Target, ferredoxin: MIKYNILHYKEDCISCGACAAICPDFWEMDEEGMAHLKESHKVEDHWERQINSEDSRARNQEAAEACPVNIIKLQKID

Starting antibody Fv, heavy (HC) and light (LC) variable domains: VH: QVELVQSGAEVKKPGESLKISCKGSGYTFTSKYIGWVRQAPGKGLEWMGIILPSSGFIRYSPSFQGQVTISADKSISTAYLQWSSLKASDTAMYYCAREEQLGPINDFDYWGQGTLVTVSS VL: DIALTQPASVSGSPGQSITISCTGTSSDVVNLKYLSWYQQHPGKAPKLMIYEVSKRPSGVSNRFSGSKSGNTASLTISGLQAEDEADYYCSSLSRSVGGWVFGGGTKLTVL

Structure prediction before any mutation:
Amino acid sequence: MIKYNILHYKEDCISCGACAAICPDFWEMDEEGMAHLKESHKVEDHWERQINSEDSRARNQEAAEACPVNIIKLQKID
Amino acid sequence: QVELVQSGAEVKKPGESLKISCKGSGYTFTSKYIGWVRQAPGKGLEWMGIILPSSGFIRYSPSFQGQVTISADKSISTAYLQWSSLKASDTAMYYCAREEQLGPINDFDYWGQGTLVTVSS
Amino acid sequence: DIALTQPASVSGSPGQSITISCTGTSSDVVNLKYLSWYQQHPGKAPKLMIYEVSKRPSGVSNRFSGSKSGNTASLTISGLQAEDEADYYCSSLSRSVGGWVFGGGTKLTVL
Repeated sequence: MIKYNILHYKEDCISCGACAAICPDFWEMDEEGMAHLKESHKVEDHWERQINSEDSRARNQEAAEACPVNIIKLQKID
Repeated sequence: QVELVQSGAEVKKPGESLKISCKGSGYTFTSKYIGWVRQAPGKGLEWMGIILPSSGFIRYSPSFQGQVTISADKSISTAYLQWSSLKASDTAMYYCAREEQLGPINDFDYWGQGTLVTVSS
Repeated sequence: DIALTQPASVSGSPGQSITISCTGTSSDVVNLKYLSWYQQHPGKAPKLMIYEVSKRPSGVSNRFSGSKSGNTASLTISGLQAEDEADYYCSSLSRSVGGWVFGGGTKLTVL
């Protein structure tokens, strides 16, 4: 099973809304207007969520590529 | 070679509509933001908004929200800026520019030559 | 709410070093992390000279350098040449705009 970790450096978000518009199943805008990765947890200076499907990887890759500050990362977990 | 080619200069009267274009070549058009930047005569640069053609996502500057429409046609690698009713204050140079998304990108690395729009009675 | 403040003009003689400042508000934490500088000659489109405060795109002379301290970014041009006479704009990503903002621009005159 292929596993990926999604990392989000939320404090650098510019509130443009791109990730939530492109990938609403995973991304939302919070009450302060910041992008938030649904079902994520904070680890030091970023937020993390593990995914385990190619469909989830592809959709979040699209969100990552749309982020104008490039603060969404995908890391493969072996 | 990355190139952004804009439509030619326009002379219009107040109340007329206008649609100007920006055609991108030499890269994958749908994968990069196209932004529009206004420069009134003798004035500075003003960011108007961006579009990501692959998704159709658009973000307008608050100063231009509701004033213009940004769009793109992926089949011909072209972005557009349009007005439904021009005002004399719309007289300006209008640039399109590409935002590089790979790596830590927050800049416009390639610019069109500009389209001068003159709106006068 | 962000404003990028630049001096209206700066001048220098050939061979000198000059610095152009760009000051933002401290409340927009993103704006100076991703600060860029653009050069614009009369009648021409802007050209990206510096991105991410201090990085140069390929093809930009190392006479151009960028830095920041606190809420002020600086563009330094060393070995000033007549061709450097142009308008210079700083630009940053702004959280309050949800996109880009430009400074008011600085006219550089080479005397």

The site spans ferredoxin's E11 to I22 region, M34, and the E62 to N70 region. Its loops present hydrophobic side chains, including I14, P68 and V69, beside helices bearing alanines and acidic residues. Antibody residues always carry HC or LC here, unprefixed residues are the target's, and numbering is sequential along each chain.

All structures and binding effects here are predictions, not experimental findings. Each candidate is built on the incumbent, the best design so far, and compared with it.

Q: HC I105 grazes P68 and V69, while HC N106 has no steady contact. How does HC I105->V + HC N106->F look for binding?

A: Promising: predicted binding improves, and this becomes the incumbent. In CDR-H3, HC V105 rests against V69, while HC F106 meets P68 and forms a backbone-to-backbone hydrogen bond with it. HC Y33 also gains packing against A66. Aromatic rings pair well with proline, which may help, though the edits share the credit.

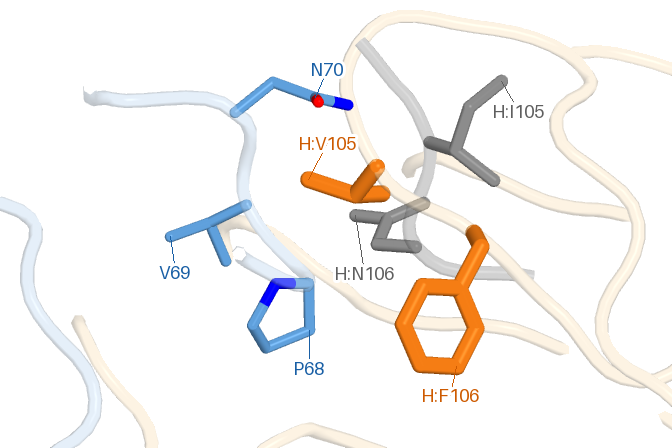
HC I105->V + HC N106->F beside P68, V69 and N70, with old side chains gray, new ones orange and target residues blue. These views use one predicted model apiece and draw its polar contacts as dashes; the text goes by what most predictions agree on, which may be fewer bonds.

Q: HC S55 in CDR-H2 sits against I22, and LC Y34 in CDR-L1 against V69. Is HC S55->N + LC Y34->W a weaker or stronger partner for ferredoxin?

A: Much weaker, the prediction suggests. No reliable bound structure emerges. Both replacements are larger, so crowding is possible, but there are no contacts to confirm it.

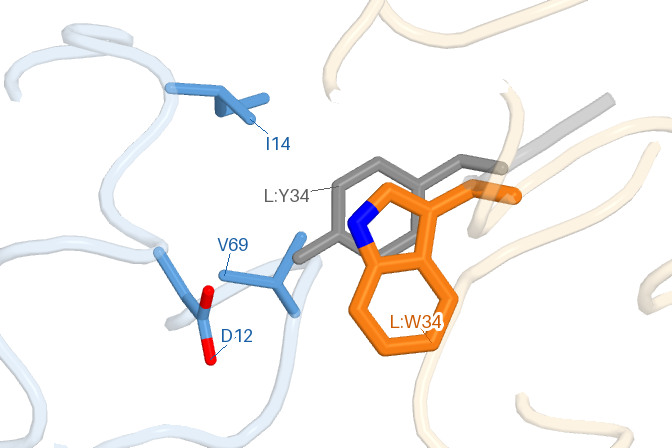
LC Y34->W near D12, I14 and V69.

Q: HC G56 has no lasting contact, and LC G98 in CDR-L3 skims I14, S15 and C16. Real talk, is HC G56->S + LC G98->A good or bad news?

A: Bad news: predicted binding suffers badly, and the antibody's placement becomes uncertain. Glycine permits tight turns and close approaches, which either loop might need.

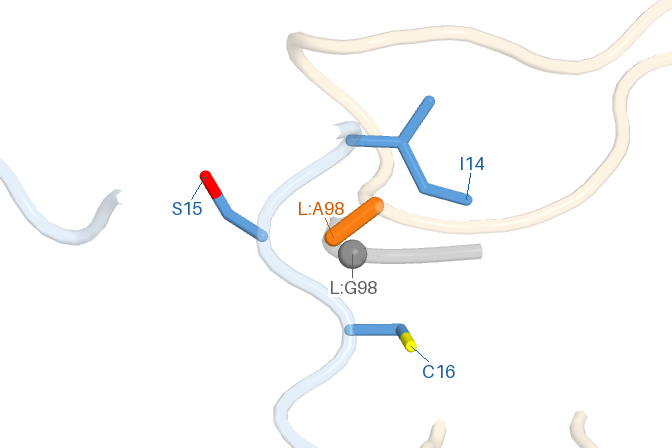
LC G98->A beside I14, S15 and C16.

Q: HC S55 touches I22, and HC Q101 in CDR-H3 just reaches N70. How does HC S55->Y + HC Q101->S look?

A: Poor; computed binding deteriorates. HC Y55 keeps I22 and adds E62, and HC S101 still brushes N70, but HC Y33 loses its packing against A66. The bulky tyrosine may gain its contact at the expense of the neighboring fit.

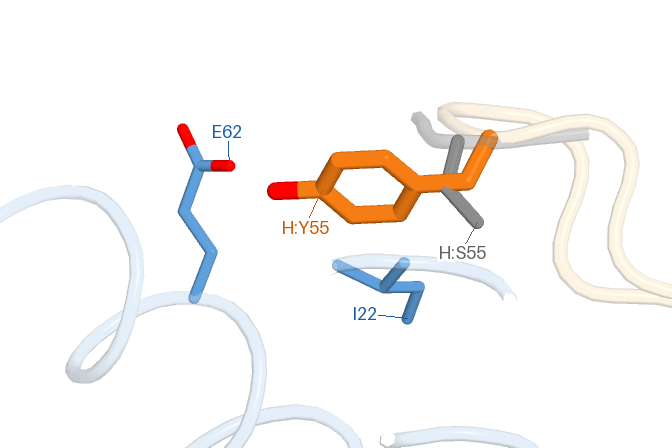
HC S55->Y with I22 and E62.

Q: LC R95 in CDR-L3 hydrogen-bonds to the backbone of E11 and C13 and leans on I14, while LC G98 skims I14 through C16. Does LC R95->K + LC G98->A make a weaker or stronger partner?

A: Far weaker, by prediction, with no dependable pose. Lysine keeps the charge but lacks arginine's broad array of hydrogen-bond donors. That may matter, although LC G98->A has already featured in one large loss.

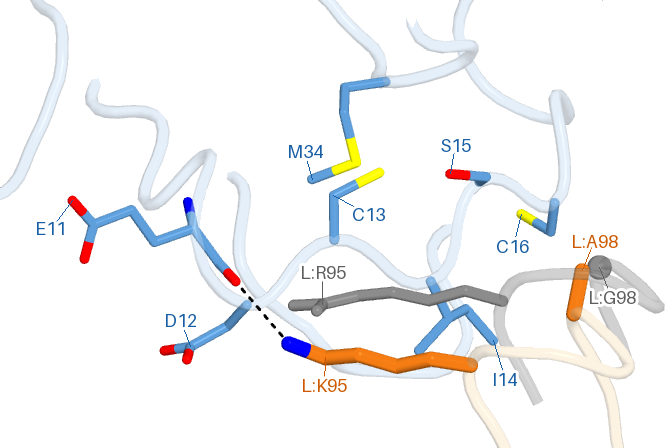
LC R95->K + LC G98->A with E11 through C16 and M34.

Q: HC F106 holds P68 through packing and a backbone hydrogen bond, and LC R95 engages E11, C13 and I14. Frankly, is HC F106->N + LC R95->I good or bad news?

A: Bad news: expected binding drops steeply, and the complex cannot be placed with confidence. Isoleucine's side chain cannot hydrogen-bond and asparagine has no ring, so the hold on both target loops plausibly loosens.

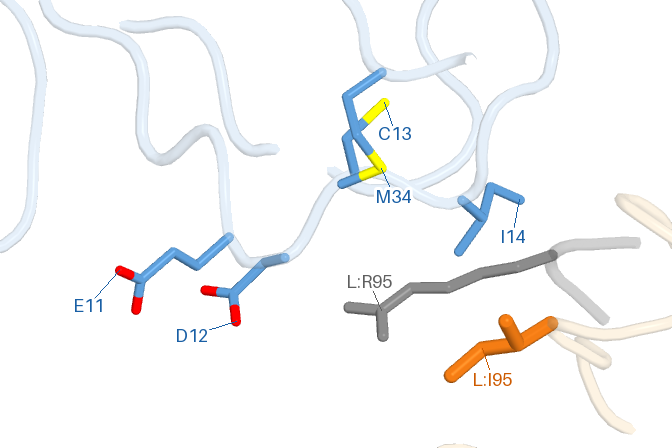
LC R95->I near E11 through I14 and M34.

Q: HC R59 in CDR-H2 lightly touches S15 and C16, and LC Y34 lies against V69. How does HC R59->V + LC Y34->W look?

A: Poor; modelled binding declines. HC V59 only grazes C16, and LC W34 has no steady contact. Tryptophan may not fit where tyrosine meets V69, though the loss of arginine could contribute.

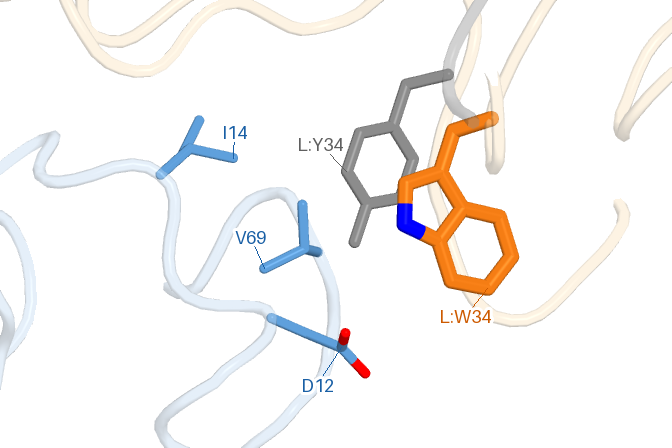
LC Y34->W alongside D12, I14 and V69.

Q: HC V105 contacts V69, while LC R95 bonds to E11 and C13 and covers I14. Is HC V105->T + LC R95->A a weaker or stronger partner?

A: Much weaker, it appears from the prediction, and no trustworthy pose results. Threonine puts a hydroxyl at a hydrophobic contact, and alanine removes arginine's donors. Either could be costly.

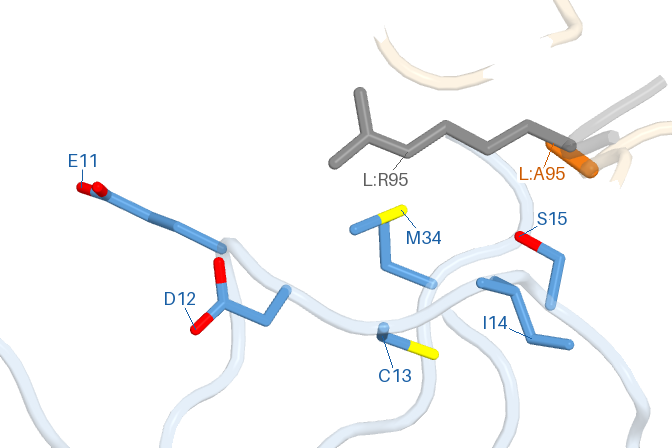
LC R95->A with E11 through S15 and M34.

Q: HC V105 meets V69, and LC K33 in CDR-L1 forms a salt bridge with D12. Real talk, what does HC V105->T + LC K33->Y mean for binding?

A: Bad news: predicted binding falls sharply, leaving the bound arrangement unresolved. Tyrosine cannot replace the charge pairing, but the threonine, shared with the previous candidate, is also a suspect.

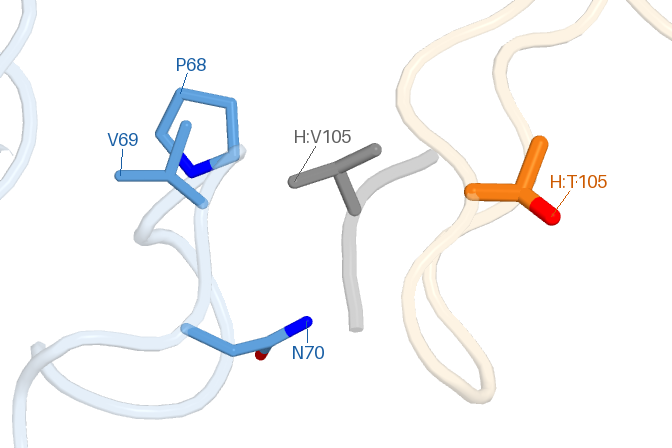
HC V105->T laid onto the incumbent's pose, near P68, V69 and N70.

Q: LC V30 in CDR-L1 brushes I14, and LC L93 in CDR-L3 presses against it. How does LC V30->K + LC L93->V look?

A: Promising: predicted binding improves, and both edits join the incumbent. LC V93 contacts both I14 and V69, LC K30 just reaches E11, and LC R95 picks up M34. The compact valine may fit better between the target loops, while lysine probably suits the acidic surroundings.

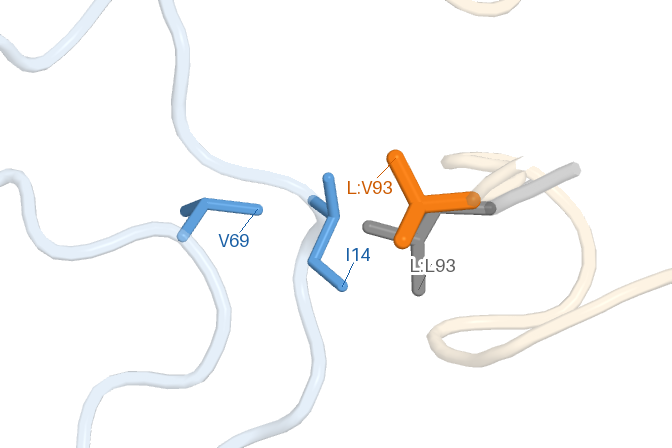
LC L93->V with I14 and V69.

Q: HC R59 now rests on C16, and HC F106 covers A66, C67 and P68, keeping its backbone bond. Is HC R59->W + HC F106->S a weaker or stronger partner?

A: Far weaker, as modelled. HC W59 lies against S15 and C16, and HC F57 gains C16, but HC S106 scarcely reaches P68. LC R95 also loses its C13 bond and I14 packing. The added contacts apparently cannot offset these losses.

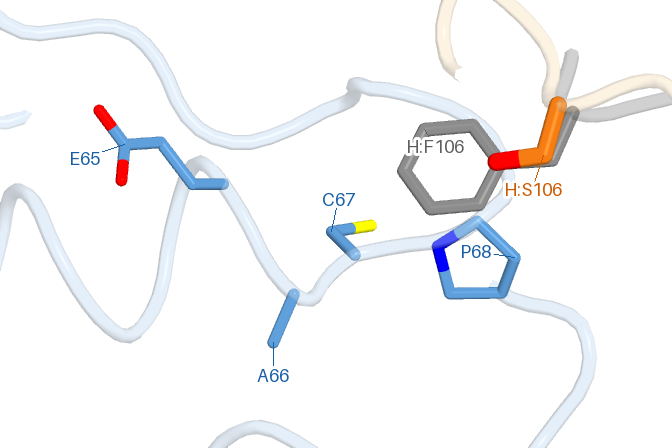
HC F106->S beside E65 through P68.

Q: HC Q101 now sits against N70, while HC P104 skims P68, V69 and N70. Frankly, is HC Q101->R + HC P104->D good or bad news?

A: Good news: computed binding rises, and this candidate becomes the incumbent. HC R101 keeps the N70 contact and hydrogen-bonds to the backbone of E65 and C67, while HC D104 hydrogen-bonds to N70. Together they likely satisfy polar groups around the hydrophobic patch that CDR-H3 already covers.

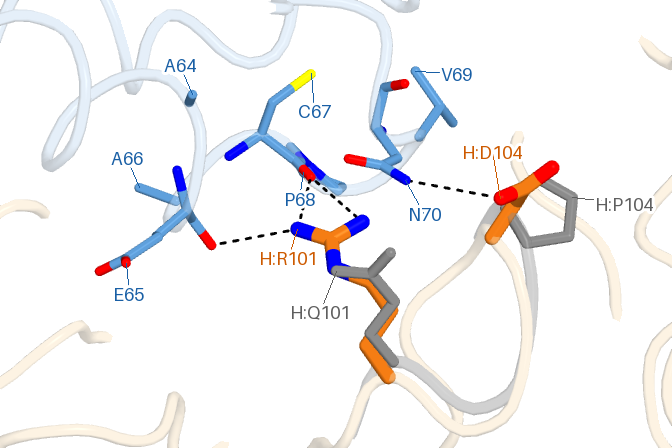
HC Q101->R + HC P104->D with A64 through N70.

Q: LC V93 spans I14 and V69, and LC S94 grazes I14. How does LC V93->A + LC S94->T look?

A: Unremarkable, with predicted binding about unchanged, so the incumbent stays. LC A93 keeps I14 but loses V69, LC T94 still grazes I14, and LC Y34 gains a hydrogen bond to the D12 backbone. The loss and gain may cancel.

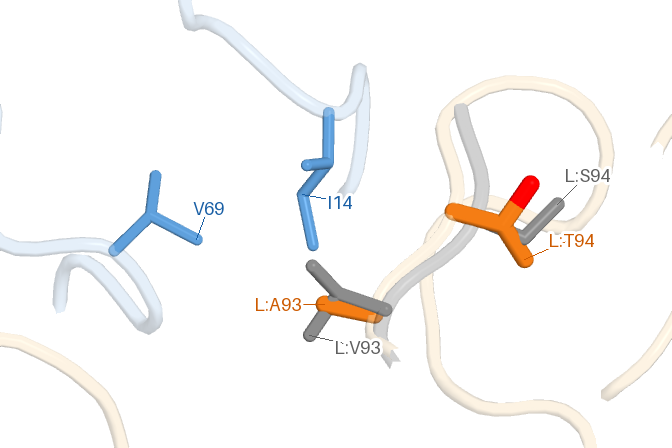
LC V93->A + LC S94->T near I14 and V69.

Q: In CDR-H2, HC L52 lightly touches I22 and A66, and HC R59 contacts C16. Is HC L52->M + HC R59->F a weaker or stronger partner?

A: Weaker, the prediction says. HC F59 reaches I14 and C16, but HC M52 makes no stable contact. HC S55 loses I22 and HC F106 loses A66, suggesting that the pair shifts how the heavy chain sits.

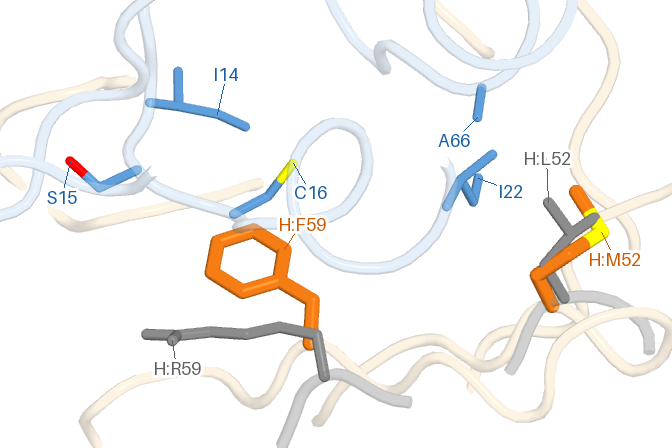
HC L52->M + HC R59->F with I14, S15, C16, I22 and A66.

Q: In CDR-L3, LC G98 skims I14 through C16, and LC W100 lies against P68. Real talk, is LC G98->L + LC W100->F good or bad news?

A: Bad news: expected binding suffers greatly. LC L98 only brushes S15, and LC F100 has no steady contact. HC R101 loses its packing against N70, and HC F106 against A66. Leucine may prevent a close approach, while the smaller ring may fall short of P68.

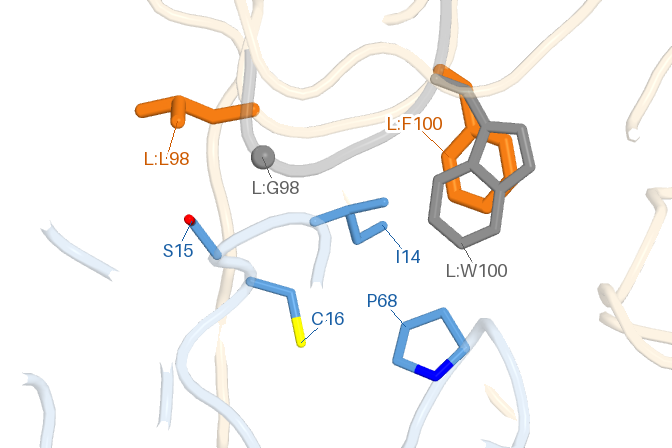
LC G98->L + LC W100->F near I14, S15, C16 and P68.

The best design of the series carries HC Q101->R + HC P104->D + HC I105->V + HC N106->F + LC V30->K + LC L93->V. It is predicted to bind far better than the start, with a confidently modelled interface.

Its sequence: VH: QVELVQSGAEVKKPGESLKISCKGSGYTFTSKYIGWVRQAPGKGLEWMGIILPSSGFIRYSPSFQGQVTISADKSISTAYLQWSSLKASDTAMYYCAREERLGDVFDFDYWGQGTLVTVSS VL: DIALTQPASVSGSPGQSITISCTGTSSDVKNLKYLSWYQQHPGKAPKLMIYEVSKRPSGVSNRFSGSKSGNTASLTISGLQAEDEADYYCSSVSRSVGGWVFGGGTKLTVL

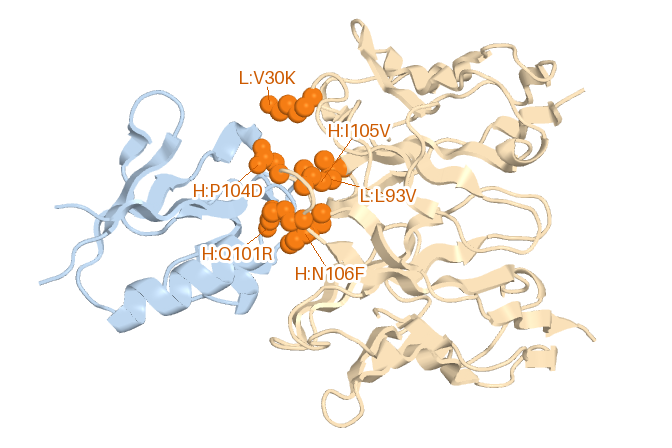
The final complex, with ferredoxin pale blue, the antibody pale orange and side chains that differ from the start as orange spheres.

Because every candidate pairs two edits, preferences at single positions remain inferences. The predictions favor closely fitted hydrophobic contacts: aromatic HC F106 and LC W100 on P68, HC V105 and LC Y34 on V69, and a small residue such as LC V93 at I14. Alongside them, HC F57 covers G17, A18 and A21, small HC S55 meets I22, and HC R59 rests on C16.

They also favor hydrogen-bond donors that reach the target's backbone: LC R95 to E11 and C13, HC R101 to E65 and C67, and HC Y33 to A66. HC D104 gives N70 a polar partner, and a CDR-L1 lysine pairs with D12, a role held by LC K33 at the start and LC K30 in the final design.

The predictions disfavor candidates that replace LC R95 or HC R59, remove the ring of HC F106, make HC V105 polar, or enlarge LC G98, LC Y34 or HC S55. On this target, extra bulk that gains one contact often comes with losses elsewhere.